Scientist: The site on this shikimate kinase from Actinomycetota combines an exposed strand edge, hydrophobic side chains and charged neighbours. How does a 76-residue minibinder satisfy all three?

The target is: MGSTWDCSKQHIVLVGMMGAGKSSVGRVLAQRLGRRLLDSDEMIEERTGQTVREIWNAEGEPAFREIETTVLAEAVAADEPSVIAAAGGVVLSEANRAVLAASGAHVVWLLADVELLLDRVKNGMHRPLLDDDPEGTLRAMFETRESLYKEVADAIVSVDNRTVNDVAGAVLRCCA

The starting binder is: GLIIEEREEKEYLLFIVKNQKGQIVMRVYFMWGENKADFVLEKENHKHLPIKQFLRLLKKLKKRFLIVREEHRRRQ

Colleague: It begins by pairing its fourth strand with that edge, with two helices alongside. All structures and outcomes here come from comparing predicted interfaces, not from measurement.

Scientist: The first trial is M31Y/V40N. Binder M31 grazes target M1 and R173, and strand residue V40 rests on target C174. Is that an improvement or a regression?

Colleague: A large predicted regression. The binder shifts, its Y31 only brushing target R162 and R173, and its N40 target D154, A155 and C174. A polar amide may suit this patch poorly, though either mutation could be responsible.

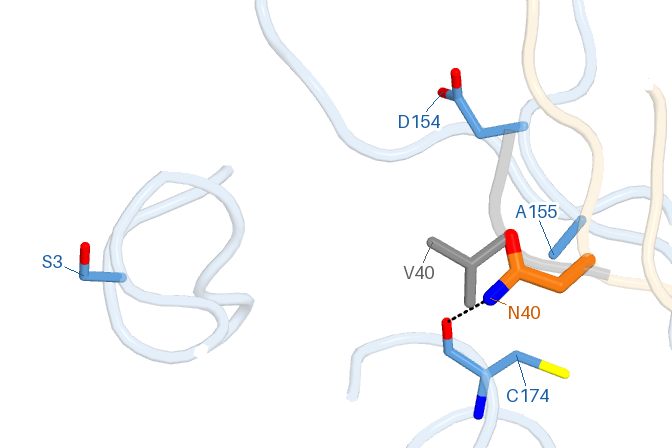
V40N near target D154, A155 and C174, with the old side chain gray, the new one orange and target residues blue. Here and below, any dashes link polar atoms that lie close in one sampled model; only those that persist from model to model count as bonds in the text.

Scientist: In the same strand, D38 touches target V157 and bonds to S158 and R162, while binder F39 pairs with target I156. Would D38R/F39W hurt the grip?

Colleague: Yes, predicted binding weakens. W39 keeps the pairing and spreads onto target V157 and S158, while R38 turns to target R173 and C174. Losing the salt bridge to target R162 or adding bulk could explain it.

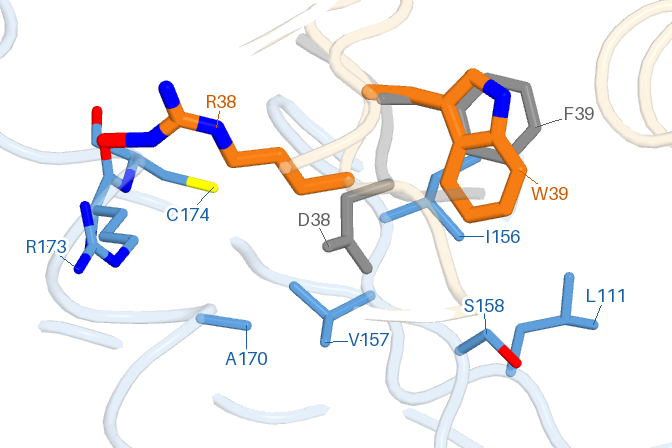
D38R/F39W beside target I156, V157, S158, R173 and C174.

Scientist: Binder Y29 contacts target M1 and G2, and I51, in the second helix, nestles against target W109, E146, S147 and K150. Y29V/I51S would impair recognition: true?

Colleague: True, in the model. V29 retains only target M1, and S51 hardly reaches target S147 and K150. Serine probably leaves that surface uncovered, but its effect isn't isolated.

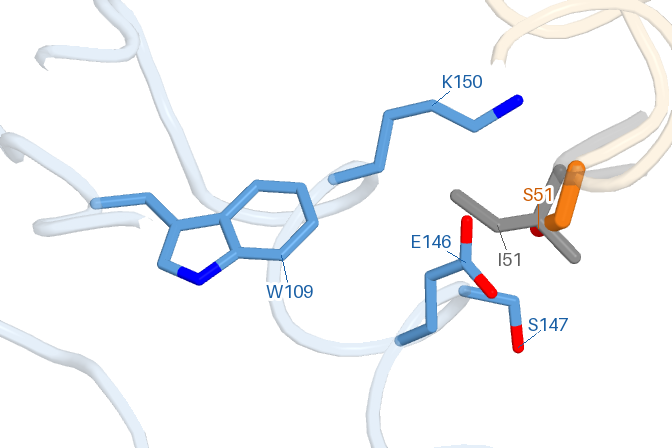
I51S beside target W109, E146, S147 and K150.

Scientist: F54, in that same helix, lies against target K150 and I156. With F54D, is binding tightened or loosened?

Colleague: Seemingly neither, as modelled. The pose shifts, and D54 forms a salt bridge with target K150, perhaps offsetting the lost packing. The start remains the best design so far.

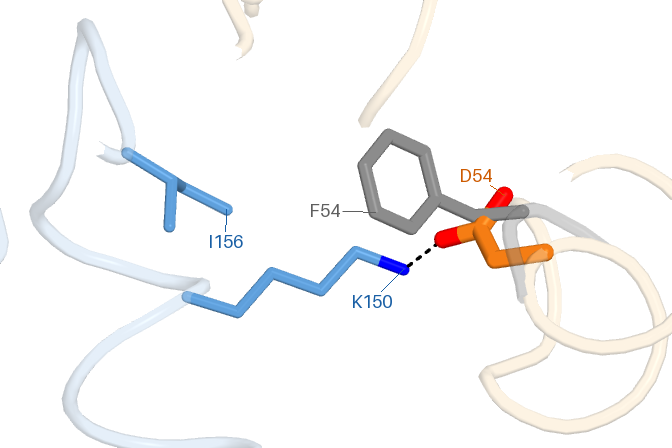
F54D beside target K150 and I156.

Scientist: Binder loop residue E34 pairs with target R162 but sits near acidic D166, and binder V40 touches target C174. Does E34Y/V40F tighten or loosen the complex?

Colleague: Neither; predicted binding is about the same, so neither mutation is kept. Y34 meets target S158, D160 and R162, and F40 covers target A155, R173 and C174. Added packing may balance the lost salt bridge.

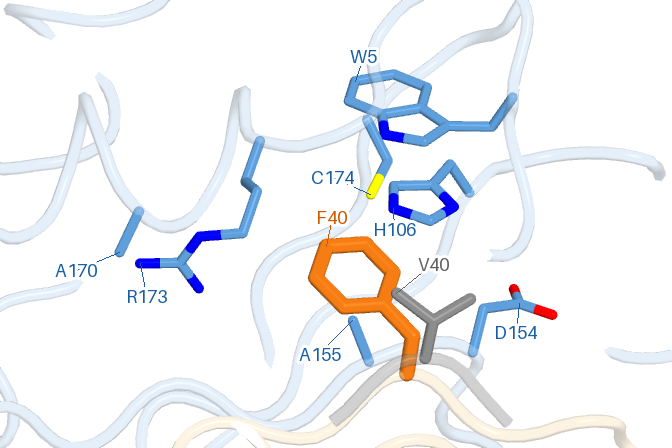
V40F among target A155, R173 and C174.

Scientist: Binder R27 skims target G2, and H46, in the first helix, hydrogen-bonds to target K150 through backbone and side chain. Is R27T/H46Y enhancing, neutral or detrimental?

Colleague: Detrimental to computed affinity. T27 makes no lasting contact, and Y46 leans on target K150 without either hydrogen bond, a plausible cause.

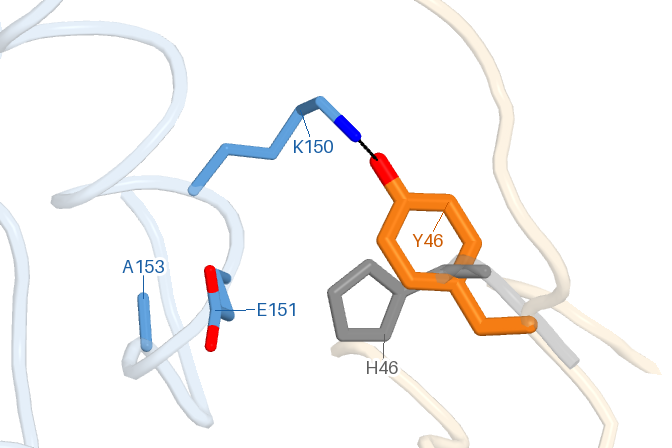
H46Y near target K150, E151 and A153.

Scientist: Binder L41 ends the pairing strand, touching target A153, D154 and I156 and bonding to the D154 backbone. Binder F54 also covers target I156. Is L41F/F54V an improvement or a regression?

Colleague: A large predicted regression. No reliable pose emerges, so contacts cannot explain it.

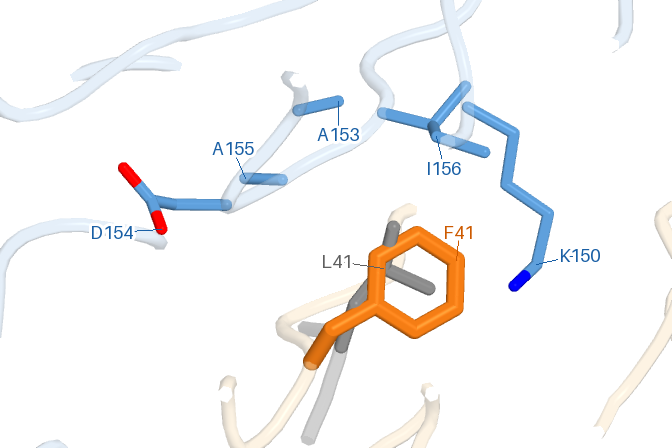
L41F near target A153, D154 and I156.

Scientist: Binder F39 meets target I156 through both backbone and side chain. Would F39V hurt the grip?

Colleague: No, predicted binding improves greatly, making this the best design so far. V39 keeps both interactions, so contacts alone don't explain the gain. Valine's compact, beta-branched shape favors strands and may seat this one better.

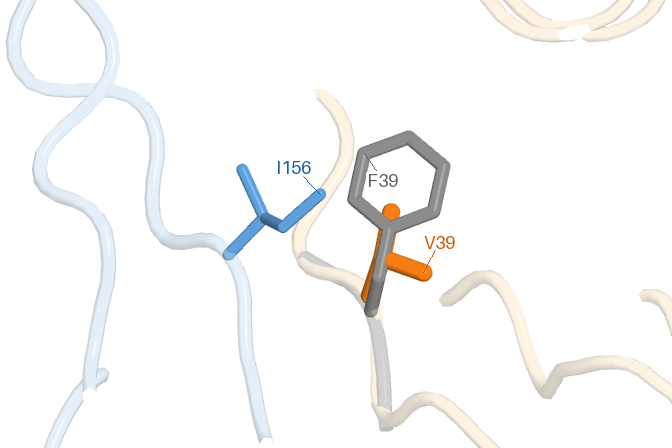
F39V against target I156.

Scientist: With V39 carried forward, H46L replaces the histidine bonded to target K150. It would impair recognition: true?

Colleague: True, by the prediction. L46 has no persistent target contact, suggesting that the hold on target K150 matters.

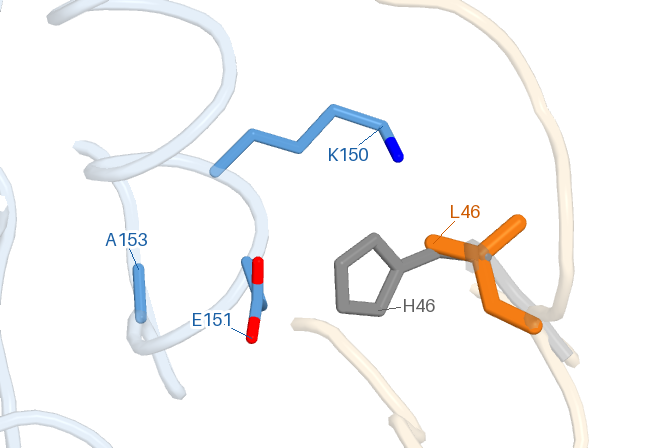
H46L near target K150, E151 and A153.

Scientist: Binder L41 now rests on target A153 and I156, still backbone-paired with D154. With L41K, is binding tightened or loosened?

Colleague: Greatly loosened, in the model. K41 keeps those contacts and adds hydrogen bonds to the target backbone at K150 and A153, while binder H46 loses one to target K150. Partly burying a charge probably costs more than the new bonds repay.

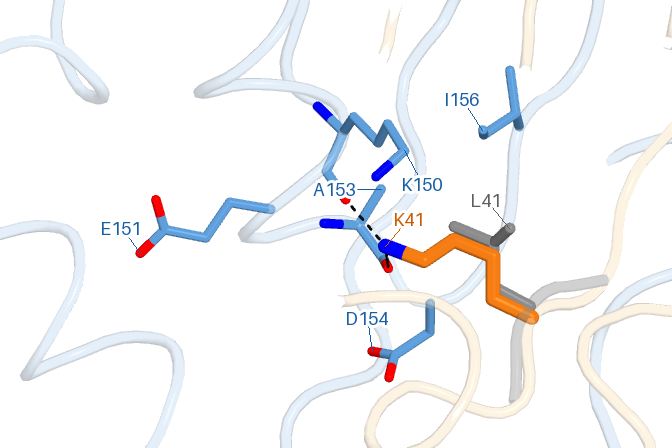
L41K among target K150, A153, D154 and I156.

Scientist: Binder A37 lightly touches target I156 and S158, and binder V39 pairs with target I156. Does A37Q/V39L tighten or loosen the complex?

Colleague: It loosens the modelled complex. Q37's backbone bonds to target S158 and L39 keeps the pairing, but binder I51 leaves target W109. That fits a preference for valine at 39, although the glutamine could contribute.

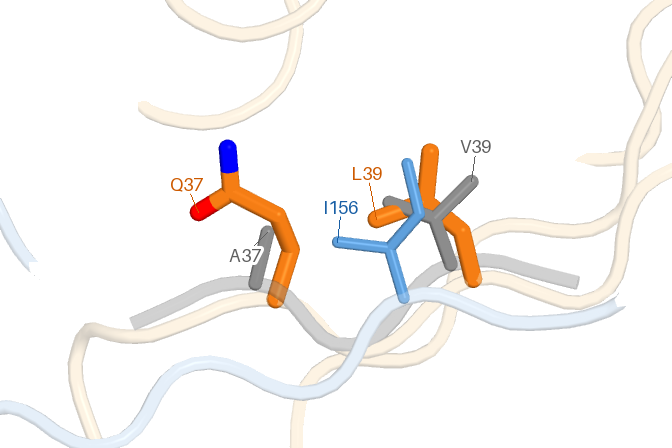
A37Q/V39L beside target I156.

Scientist: Binder loop residue K36 forms a salt bridge with target D113 and touches S158 and D160. Binder V40 sits on target C174. How would you classify K36T/V40I?

Colleague: As enhancing predicted affinity, so both carry forward. T36 touches just target S158, and I40 stays on target C174. Isoleucine may fill that spot better, or the loop may benefit as binder E34 moves away from target D166.

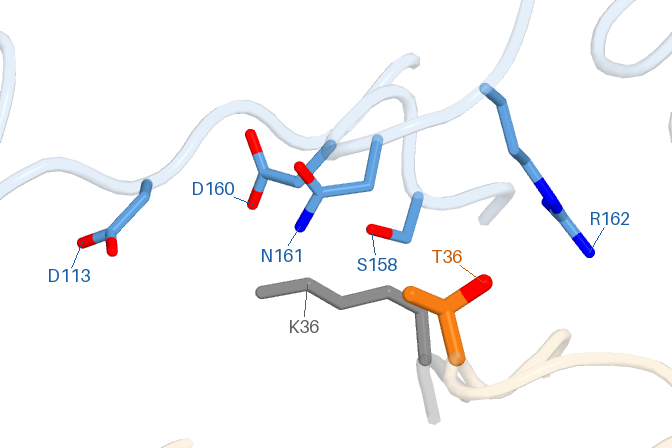
K36T near target D113, S158 and D160.

Scientist: Binder L41 lies on target A153 and I156, while L55, in the second helix, grazes target E146. Is L41Y/L55K an improvement or a regression?

Colleague: A large computed regression, despite a salt bridge from K55 to target E146. Y41 keeps its backbone pairing but loses target A153, and binder H46 loses its hydrogen bonds to target K150. The ring may crowd this corner.

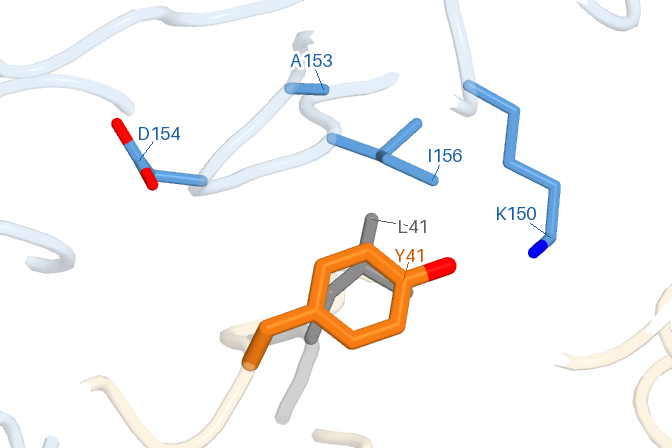
L41Y among target K150, A153, D154 and I156.

Scientist: F54 still covers target K150 and I156. Would F54D hurt the grip of the best design so far?

Colleague: Yes, predicted binding weakens sharply. D54 again pairs with target K150, but now binder H46 loses its hydrogen bonds to that lysine. Perhaps the earlier shift in pose allowed compensation that is missing here. Tolerance in one background need not transfer to another.

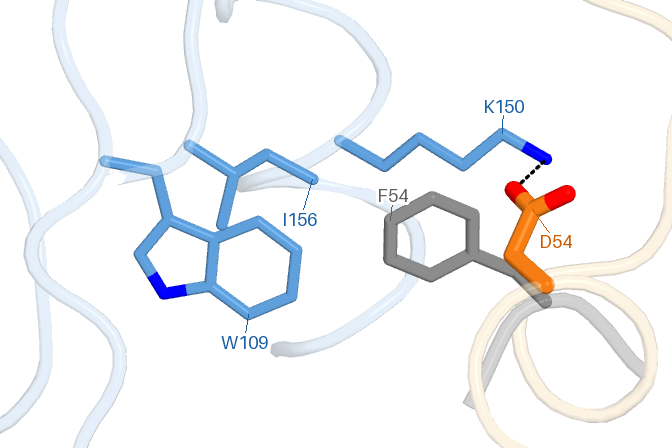
F54D beside target W109, K150 and I156.

Scientist: Binder D38 now bridges target R162 and R173, and binder L41 pairs with target D154. D38F/L41Y would impair recognition: true?

Colleague: True, and severely, in the prediction. F38 contacts target M1, V157 and C174 but cannot form the salt bridges, and Y41 retains only target I156. Both losses may count.

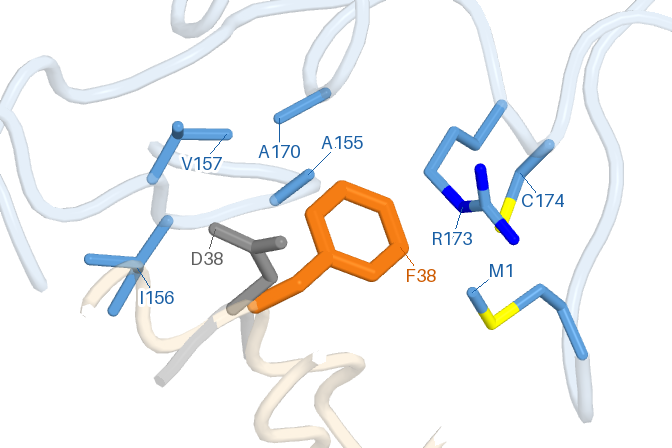
D38F among target M1, V157, R173 and C174.

Scientist: Binder T36 touches target S158, and L41 has its contacts with target A153, D154 and I156. With T36G/L41P, is binding tightened or loosened?

Colleague: Tightened, as modelled, and both are kept. G36 skims target S158 and R162, while binder N35 gains a bond to the backbone of target N161. P41, lacking an amide hydrogen, rests on target D154 without the backbone bond. Glycine may free the loop and proline may suit the strand's end, but neither is tested alone.

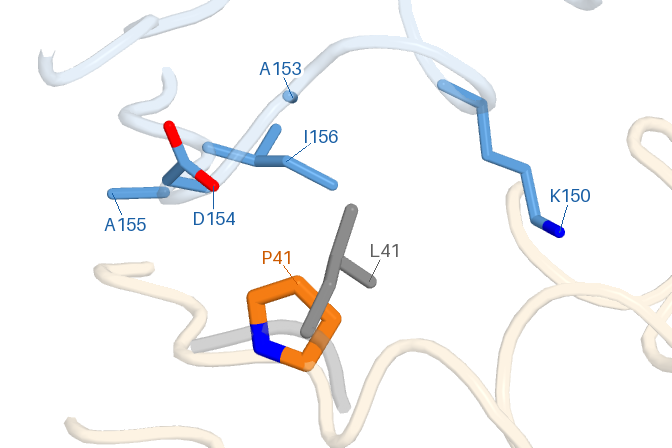
L41P near target A153, D154 and I156.

Scientist: Binder H46 now touches target K150 and bonds to it only through the backbone. Does H46D tighten or loosen the complex?

Colleague: Neither; modelled binding holds about level, so histidine stays. D46 keeps the backbone bond and adds a salt bridge to target K150. Tyrosine and leucine both lose that bond, suggesting it matters more than the ring.

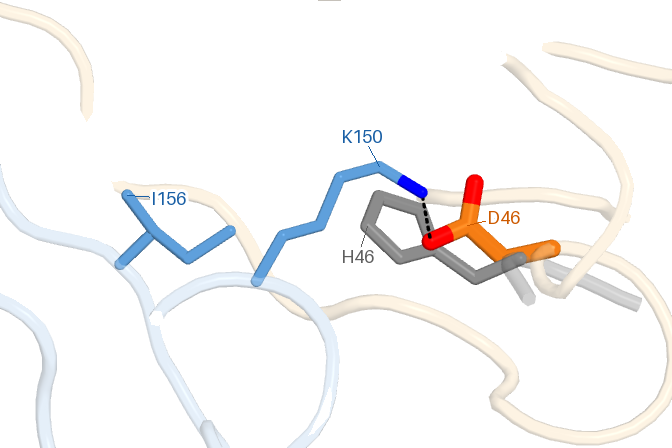
H46D near target K150 and I156.

Scientist: Which design is best overall?

Colleague: The one carrying K36G/F39V/V40I/L41P, predicted to bind far better than the start, with a confidently modelled interface.

Its sequence is: GLIIEEREEKEYLLFIVKNQKGQIVMRVYFMWGENGADVIPEKENHKHLPIKQFLRLLKKLKKRFLIVREEHRRRQ

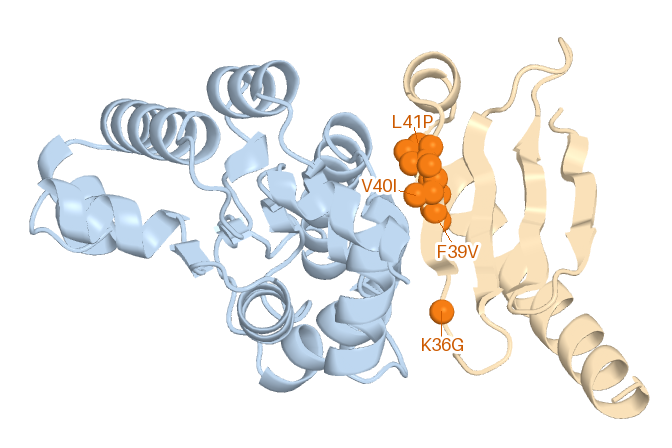
The final complex, with the target pale blue, the binder pale orange and side chains that differ from the start as orange spheres.

Scientist: So what does this target want from a binder?

Colleague: The predictions favor a strand paired with target I156 and S158, with valine at binder position 39 the clearest single gain. Paired mutations suggest, less firmly, an acid at binder 38 facing target R162 and R173, a hydrophobic residue at binder 40 over target C174, and a small one in the loop at binder 36.

In the helices, they favor hydrophobic side chains at binder 51 and 54 covering target W109, K150 and I156, and histidine or aspartate at binder 46, preserving the backbone bond to target K150. At binder 41, leucine or proline is accommodated, while every variant with lysine or an aromatic ring there is predicted to bind far worse, so those are the side chains to avoid.